Designing a minibinder against a Gemmatimonadota nucleotidyl transferase domain protein

A tryptophan on one of the target's strands is this site's most distinctive residue, accompanied by leucines, glycine-bearing loops and several charged side chains. The target is a polymerase nucleotidyl transferase domain-containing protein from a Gemmatimonadota bacterium, and the binder has 76 residues. Every structure and outcome here comes from computation, with no affinity measured.

Target: MDGIQAARTFMNVYFPDCISVVLFGSVARGEASPRSDLDLLVLMPHEVQPYRRSYAEYGWFIEVWVVSRRYAEATVRRPDRNQNPVALTAYAEGLVLKDEQDFAKLLRGKARAILKEGPPPLTNQEIDTYRYVITDWLDDFVDTSQYDQAILVAHDLTVKAAEFMVALHGHWIGERRWLYRALQDIDHPLAGRFLEQLVGYCKTGKKDGLASHIEAVLALAGGRLYAGFQQALDD

Starting binder: SDSDVEQTAEELLDYFDENVFDSVVREYRGDPERGRRVLEENLENFFRQFRSAFPSEEDFDRIKREARDEIDRYYR

This is the structural model for those sequences.
Amino acid sequence: MDGIQAARTFMNVYFPDCISVVLFGSVARGEASPRSDLDLLVLMPHEVQPYRRSYAEYGWFIEVWVVSRRYAEATVRRPDRNQNPVALTAYAEGLVLKDEQDFAKLLRGKARAILKEGPPPLTNQEIDTYRYVITDWLDDFVDTSQYDQAILVAHDLTVKAAEFMVALHGHWIGERRWLYRALQDIDHPLAGRFLEQLVGYCKTGKKDGLASHIEAVLALAGGRLYAGFQQALDD
Amino acid sequence: SDSDVEQTAEELLDYFDENVFDSVVREYRGDPERGRRVLEENLENFFRQFRSAFPSEEDFDRIKREARDEIDRYYR
């Protein structure tokens, strides 16, 4: 059973009364491997606490995000970089398999507009949070003498600084290869050299290249931050 | 039900163009030879998983050829 036939069969058996279903992810983008899942976003007609659930059906592993109308509408109104990035991308880019009253079609338009506009600018608090964390991890990287320990810090430091670079330039952060893609869209000399500098450290053990690169990224937003930082703790 | 969405062959080509083709072109702007190879692979993967969405083998073959021709035109 091919991917779209499995998705259509699954939605009709498991969610016959849903408002909409969107197929997204690697299968929808032609990036499927033998281990790829089917990714479905299902909108229910009644209030439901949003959840994610995995199934094994029709020869596929099927990942399902089940949401309410309220949750779906909130996704396309909220200016939060990390708030439901799956649903935003799913509506913007996914293939609509079922759509009552053009609900998914309307959300797609809104999701695409939000993605094109970009995330809200970093607040001063968000900038200081990045600066504080990156400063701390940069010091850890420079001060850690054992290669095996320093390489783990180097990875986390590089990723965090890349996220900061992307966010400072008004792009959606993304994860893994999507973060790399976001870096490529930035017209700044530093954006293209993150992986080069990390790999340079990994191959040679010399810290100066990566450390100087991270310092330059910090300098875009005021440099290192050691004092005057405050953050509320979650309940 | 009346709410089920039937995809036409033309709509699937439009979807391919917006969500497969454009994505690879953007990602590989600096390496068009690799971009071409990735896009050809992604085309094959996409059409393999969407065969049952096409009403006929004739429509499937036509649209797949059209998508291939778009790749060839772009990467001349």

Each design makes replacements in the incumbent, the best binder so far, and is compared with it.

1. Binder E41 and R48, in helix 2, only graze target G30 and D2, respectively. Does E41→D + R48→I leave binding intact? Prediction: no, it impairs binding severely. No reliable pose emerges, and such faint original contacts do not explain why. The starting binder remains the incumbent.

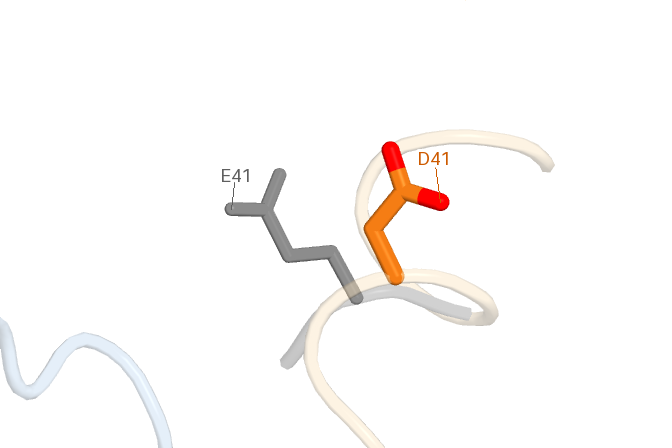
E41→D overlaid on the earlier pose, with no target residue near enough to draw; close-ups show old side chains gray, new ones orange and target residues blue. These views use one predicted model apiece and draw its polar contacts as dashes; the text counts only contacts that most of the models share.

2. Binder N19, in helix 1, rests against target E93, and N42, in helix 2, against target G30. Does N19→S + N42→R hold the target more firmly than the incumbent? Prediction: yes, more firmly. S19 makes little contact, while R42 keeps G30 and adds a salt bridge to target E31. That charge pair plausibly helps, though the replacements are not separated. Both are carried forward.

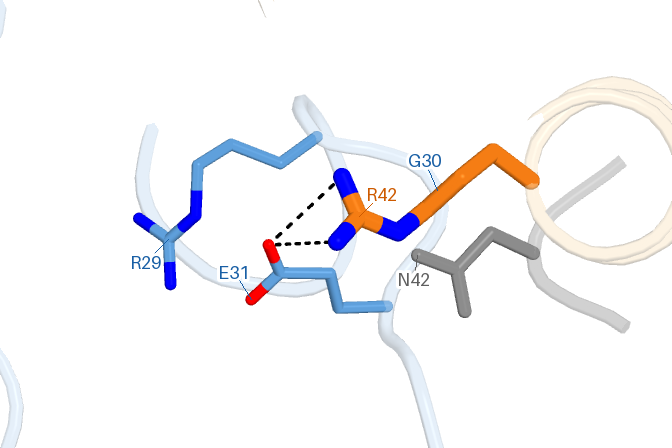
N42→R beside target R29, G30 and E31.

3. Binder R42 now lies against target G30 and pairs with E31. Does R42→E reduce affinity? Prediction: yes, it seems to fall sharply. The binder has no dependable placement, probably because an acid facing E31 turns attraction into repulsion. R42 stays.

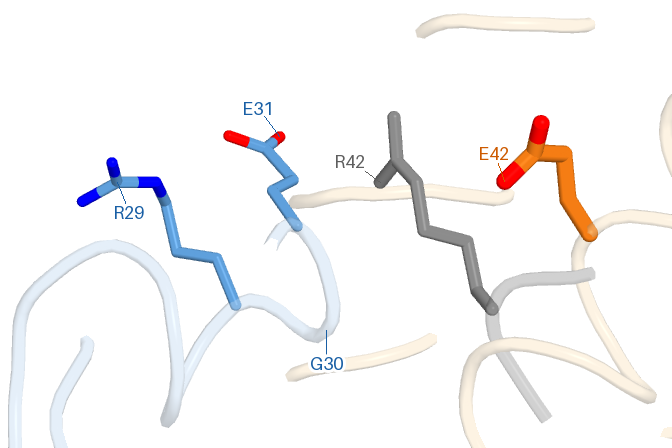
R42→E with target R29, G30 and E31.

4. Binder S52, in helix 2, hydrogen-bonds to target D2 through both backbone and side chain. What does S52→R do to affinity? Prediction: it lowers it greatly, leaving no convincing pose. Arginine might seem a natural partner for aspartate, but this close approach may need a compact hydrogen-bond donor. Serine is retained.

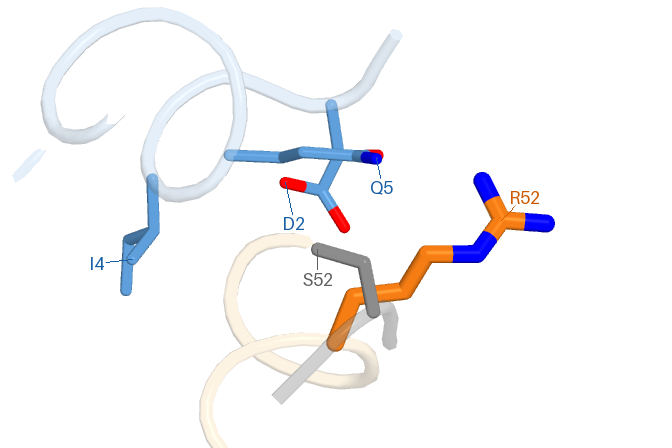
S52→R near target D2, I4 and Q5.

5. Consider S52→H at that same contact with target D2. Is it correct to say this variant outperforms the incumbent? Prediction: incorrect, it underperforms. Histidine preserves both hydrogen bonds and adds packing on target D2 and Q5, so the contacts do not explain the decline. Bulk may again be the difficulty, and S52 stays.

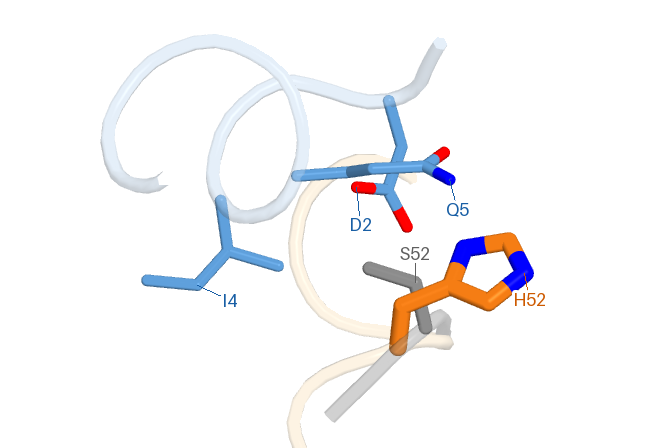
S52→H near target D2, I4 and Q5.

6. Binder R42 pairs with target E31, while N45, a turn along, packs against target G30 and hydrogen-bonds to its backbone. Does binding survive R42→N + N45→H? Prediction: no, it suffers badly, and the design is dropped without a credible pose. The starting binder managed with N42, so a ring crowding the loop at 45 is a suspect, though never tested alone.

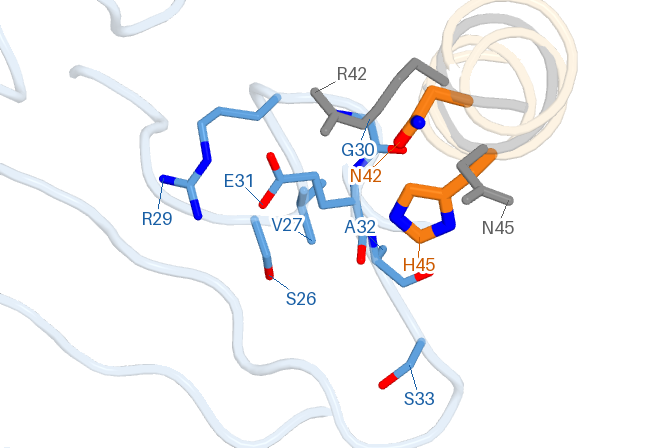
R42→N + N45→H overlaid on the earlier pose, along target S26 to S33.

7. Binder Y15, in helix 1, hydrogen-bonds to the backbone of target A28 and E93 and packs against A28, G94 and L95. Is the target held more firmly with Y15→I? Prediction: no, less firmly. Isoleucine touches only E93 and G94, and new salt bridges from binder D14 do not compensate. Reaching A28 probably takes a longer, polar side chain. Y15 stays.

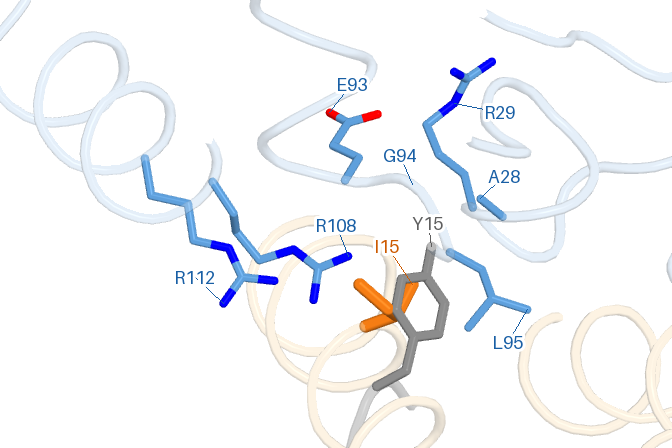
Y15→I among target A28, E93, G94 and L95.

8. Binder F50, in helix 2, sits on the hydrophobic target residues I4 and L95. Does F50→M reduce affinity? Prediction: no, affinity seems to increase. Methionine keeps both partners, and binder A53 gains contact with I4, although binder F46 leaves target A28. A flexible chain may fit this patch better than a rigid ring. M50 joins the incumbent.

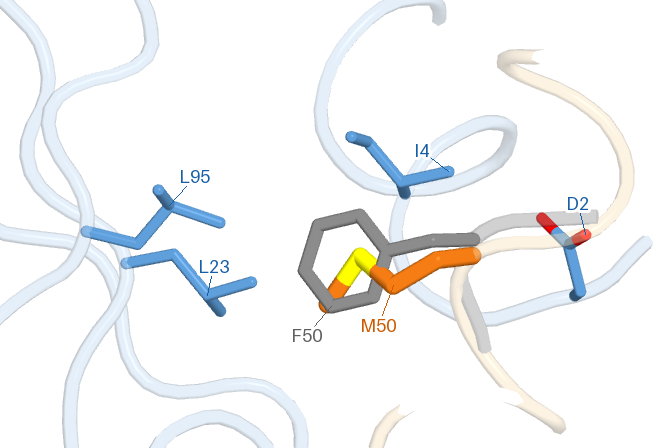
F50→M with target I4, L23 and L95.

9. Binder E27, in helix 1, forms a salt bridge with target R181, and E41 skims target G30. What does E27→R + E41→D do to affinity? Prediction: it leaves it about unchanged. R27 hydrogen-bonds to target Q184 and the R181 backbone and pairs with D185, while D41 stays peripheral. One salt bridge apparently substitutes for another. Neither replacement is kept.

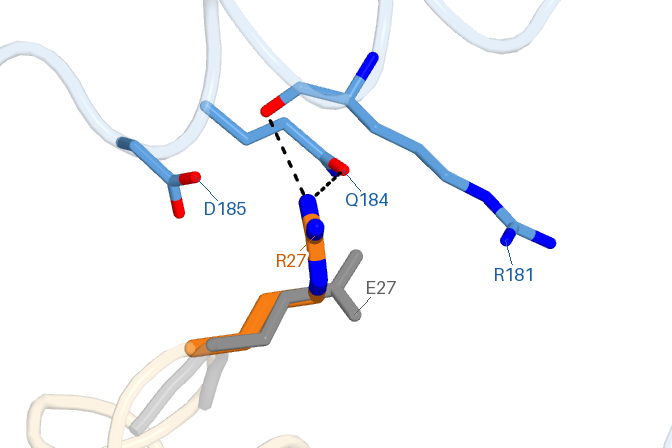
E27→R with target R181, Q184 and D185.

10. Binder E41 still has just that faint contact with target G30. Is it correct that E41→K outperforms the incumbent? Prediction: incorrect, performance is on par. Lysine is equally detached, which probably explains why reversing the charge matters so little. The incumbent stands.

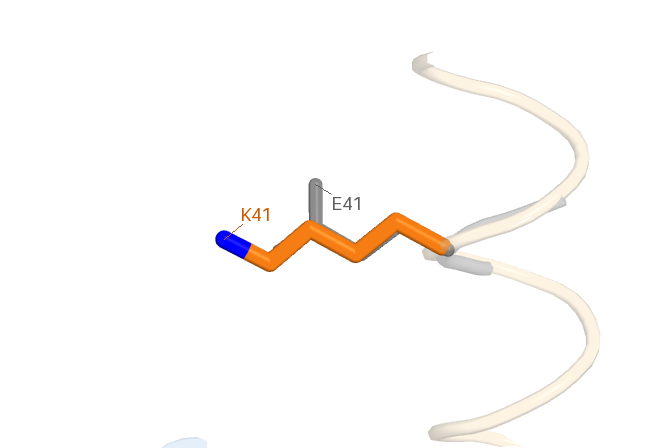
E41→K, with no target residue near enough to draw.

11. Binder Y15 spans target A28 and E93 to L95, with hydrogen bonds to the A28 and E93 backbone. Does Y15→H leave binding intact? Prediction: yes, and it improves it. Histidine keeps the A28 bond and packs on A28, G94 and L95. Binder S19 takes over bonding to E93, and F46 returns to A28. The smaller polar ring may let its neighbours settle closer. H15 is adopted.

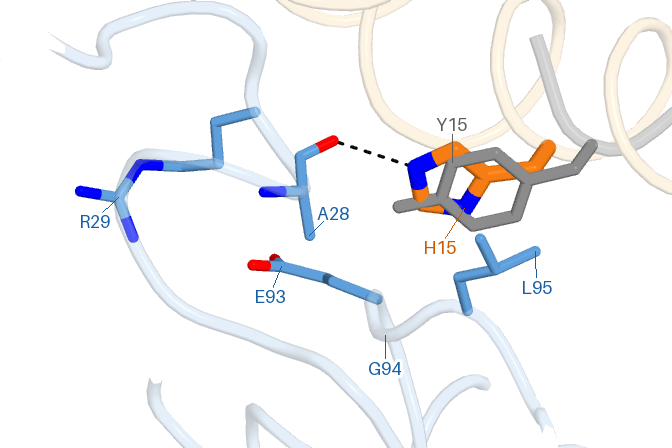
Y15→H among target A28, E93, G94 and L95.

12. Binder Q49, in helix 2, hydrogen-bonds to the backbone of target G3 and I4 and lies against V27 and the tryptophan, W60. Binder M50 covers target I4 and L95. Does Q49→N + M50→F give a firmer hold? Prediction: no, a weaker one. N49 keeps the same partners and F50 adds target L23, but binder S52 and A53 lose packing. Undoing the methionine's earlier gain could account for the result. Both are discarded.

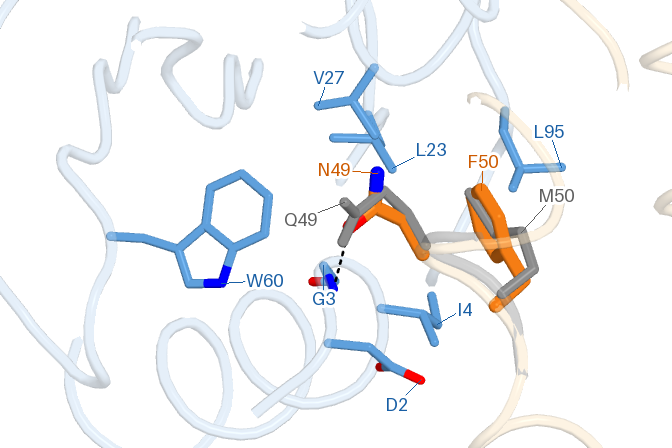
Q49→N + M50→F with target G3, I4, L23, V27, W60 and L95.

13. Binder V20, in helix 1, leans on target R29. Does V20→I reduce affinity? Prediction: no, it seems steady. Isoleucine makes the same contact, its extra carbon apparently finding nothing more to cover. V20 remains.

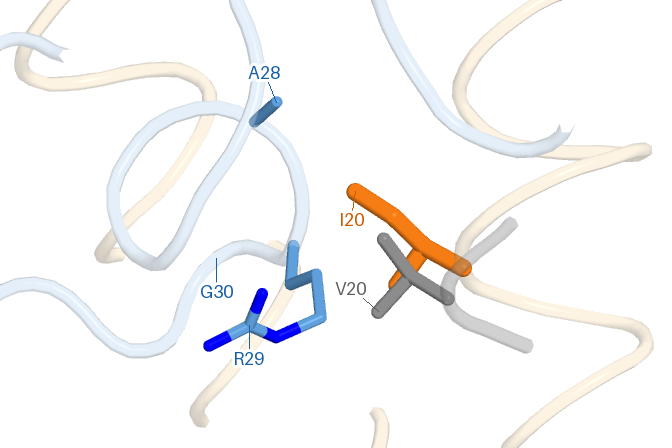
V20→I beside target A28, R29 and G30.

14. In helix 1, binder L12 packs against target L95, while R26 has no lasting partner on the target. What does L12→H + R26→H do to affinity? Prediction: it lowers it. H26 gains a hydrogen bond to target D185, but H12 nearly loses L95. The lost hydrophobic packing may outweigh the new bond. The incumbent holds.

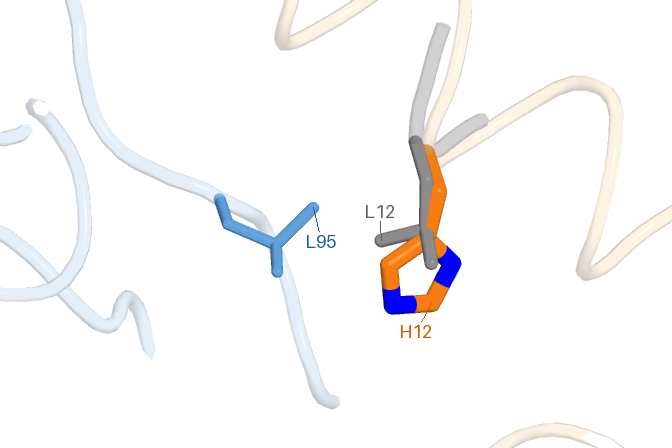
L12→H beside target L95.

15. Binder E11, in helix 1, brushes target L95, and R42 pairs with target E31 while lying near the like-charged R181. Is it correct that E11→V + R42→K outperforms the incumbent? Prediction: incorrect, they are on par. V11 remains marginal and K42 preserves the salt bridge, suggesting that either positive side chain serves. Neither is carried forward.

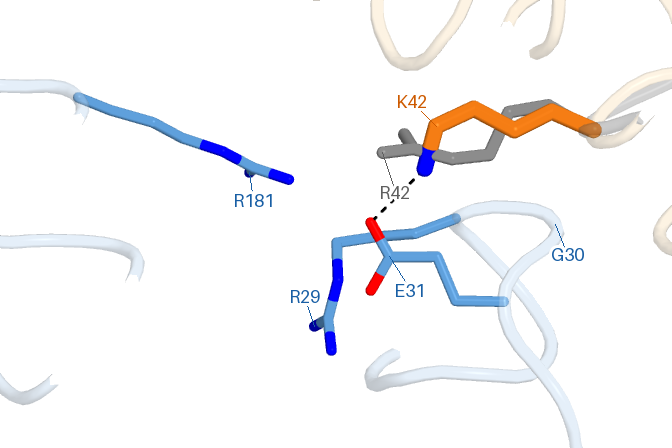
R42→K with target G30, E31 and R181.

16. Binder H15 bonds to the target A28 backbone, and Q49 to that of G3 and I4. Does H15→N + Q49→N leave binding intact? Prediction: no, it impairs it. N15 abandons A28 for the backbone of target E93 and G94, and N49 loses one bond to G3. Either shortened side chain could be responsible, and both are set aside.

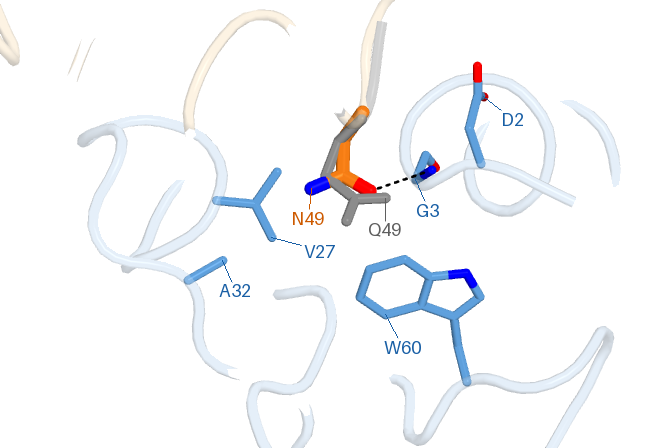
Q49→N with target G3, V27 and W60.

17. Binder E41 remains at the fringe of target G30. Does E41→D alone hold the target more firmly? Prediction: no, about as firmly, so E41 stays. Aspartate makes the same faint contact. This casts suspicion on R48→I in design 1, although the surrounding binder has since changed.

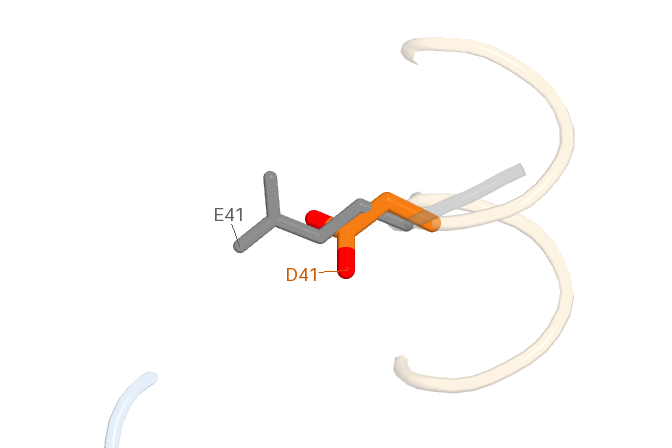
E41→D, with no target residue near enough to draw.

The best binder overall is design 11, which carries Y15→H + N19→S + N42→R + F50→M and is predicted to bind far better than the start, with a confidently modelled interface.

Final binder: SDSDVEQTAEELLDHFDESVFDSVVREYRGDPERGRRVLEERLENFFRQMRSAFPSEEDFDRIKREARDEIDRYYR

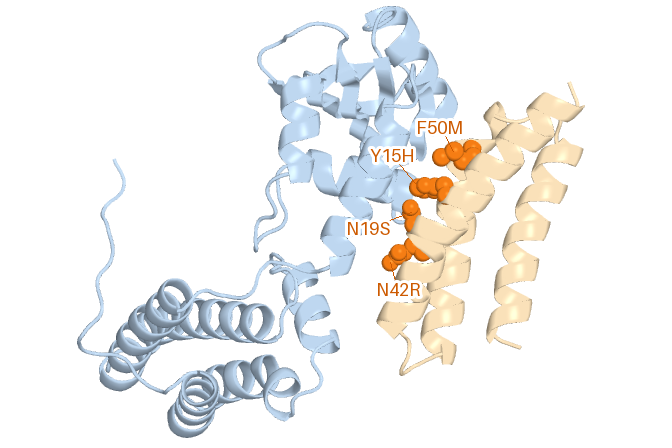
The final complex, with the target pale blue, the binder pale orange and side chains that differ from the start as orange spheres.

What does this target want from a binder? On helix 1, the predictions favor a small polar ring at 15 that reaches the target A28 backbone, with S19 bonding to target E93 and a hydrophobic residue at 12 against L95. Binder E18 and E27 pair with target R112 and R181, although the charge at 27 appears negotiable.

On helix 2, they favor arginine or lysine at 42 facing target E31, flexible methionine at 50 over I4 and L95, and compact serine at 52 beside D2. Binder N45 and Q49 bond to the target backbone and, like R48, seem worth keeping, though none was replaced alone. Position 41 tolerates either charge, and 20 takes valine or isoleucine. The predictions argue against an acid at 42, bulky side chains at 52, and a side chain at 15 that cannot reach target A28.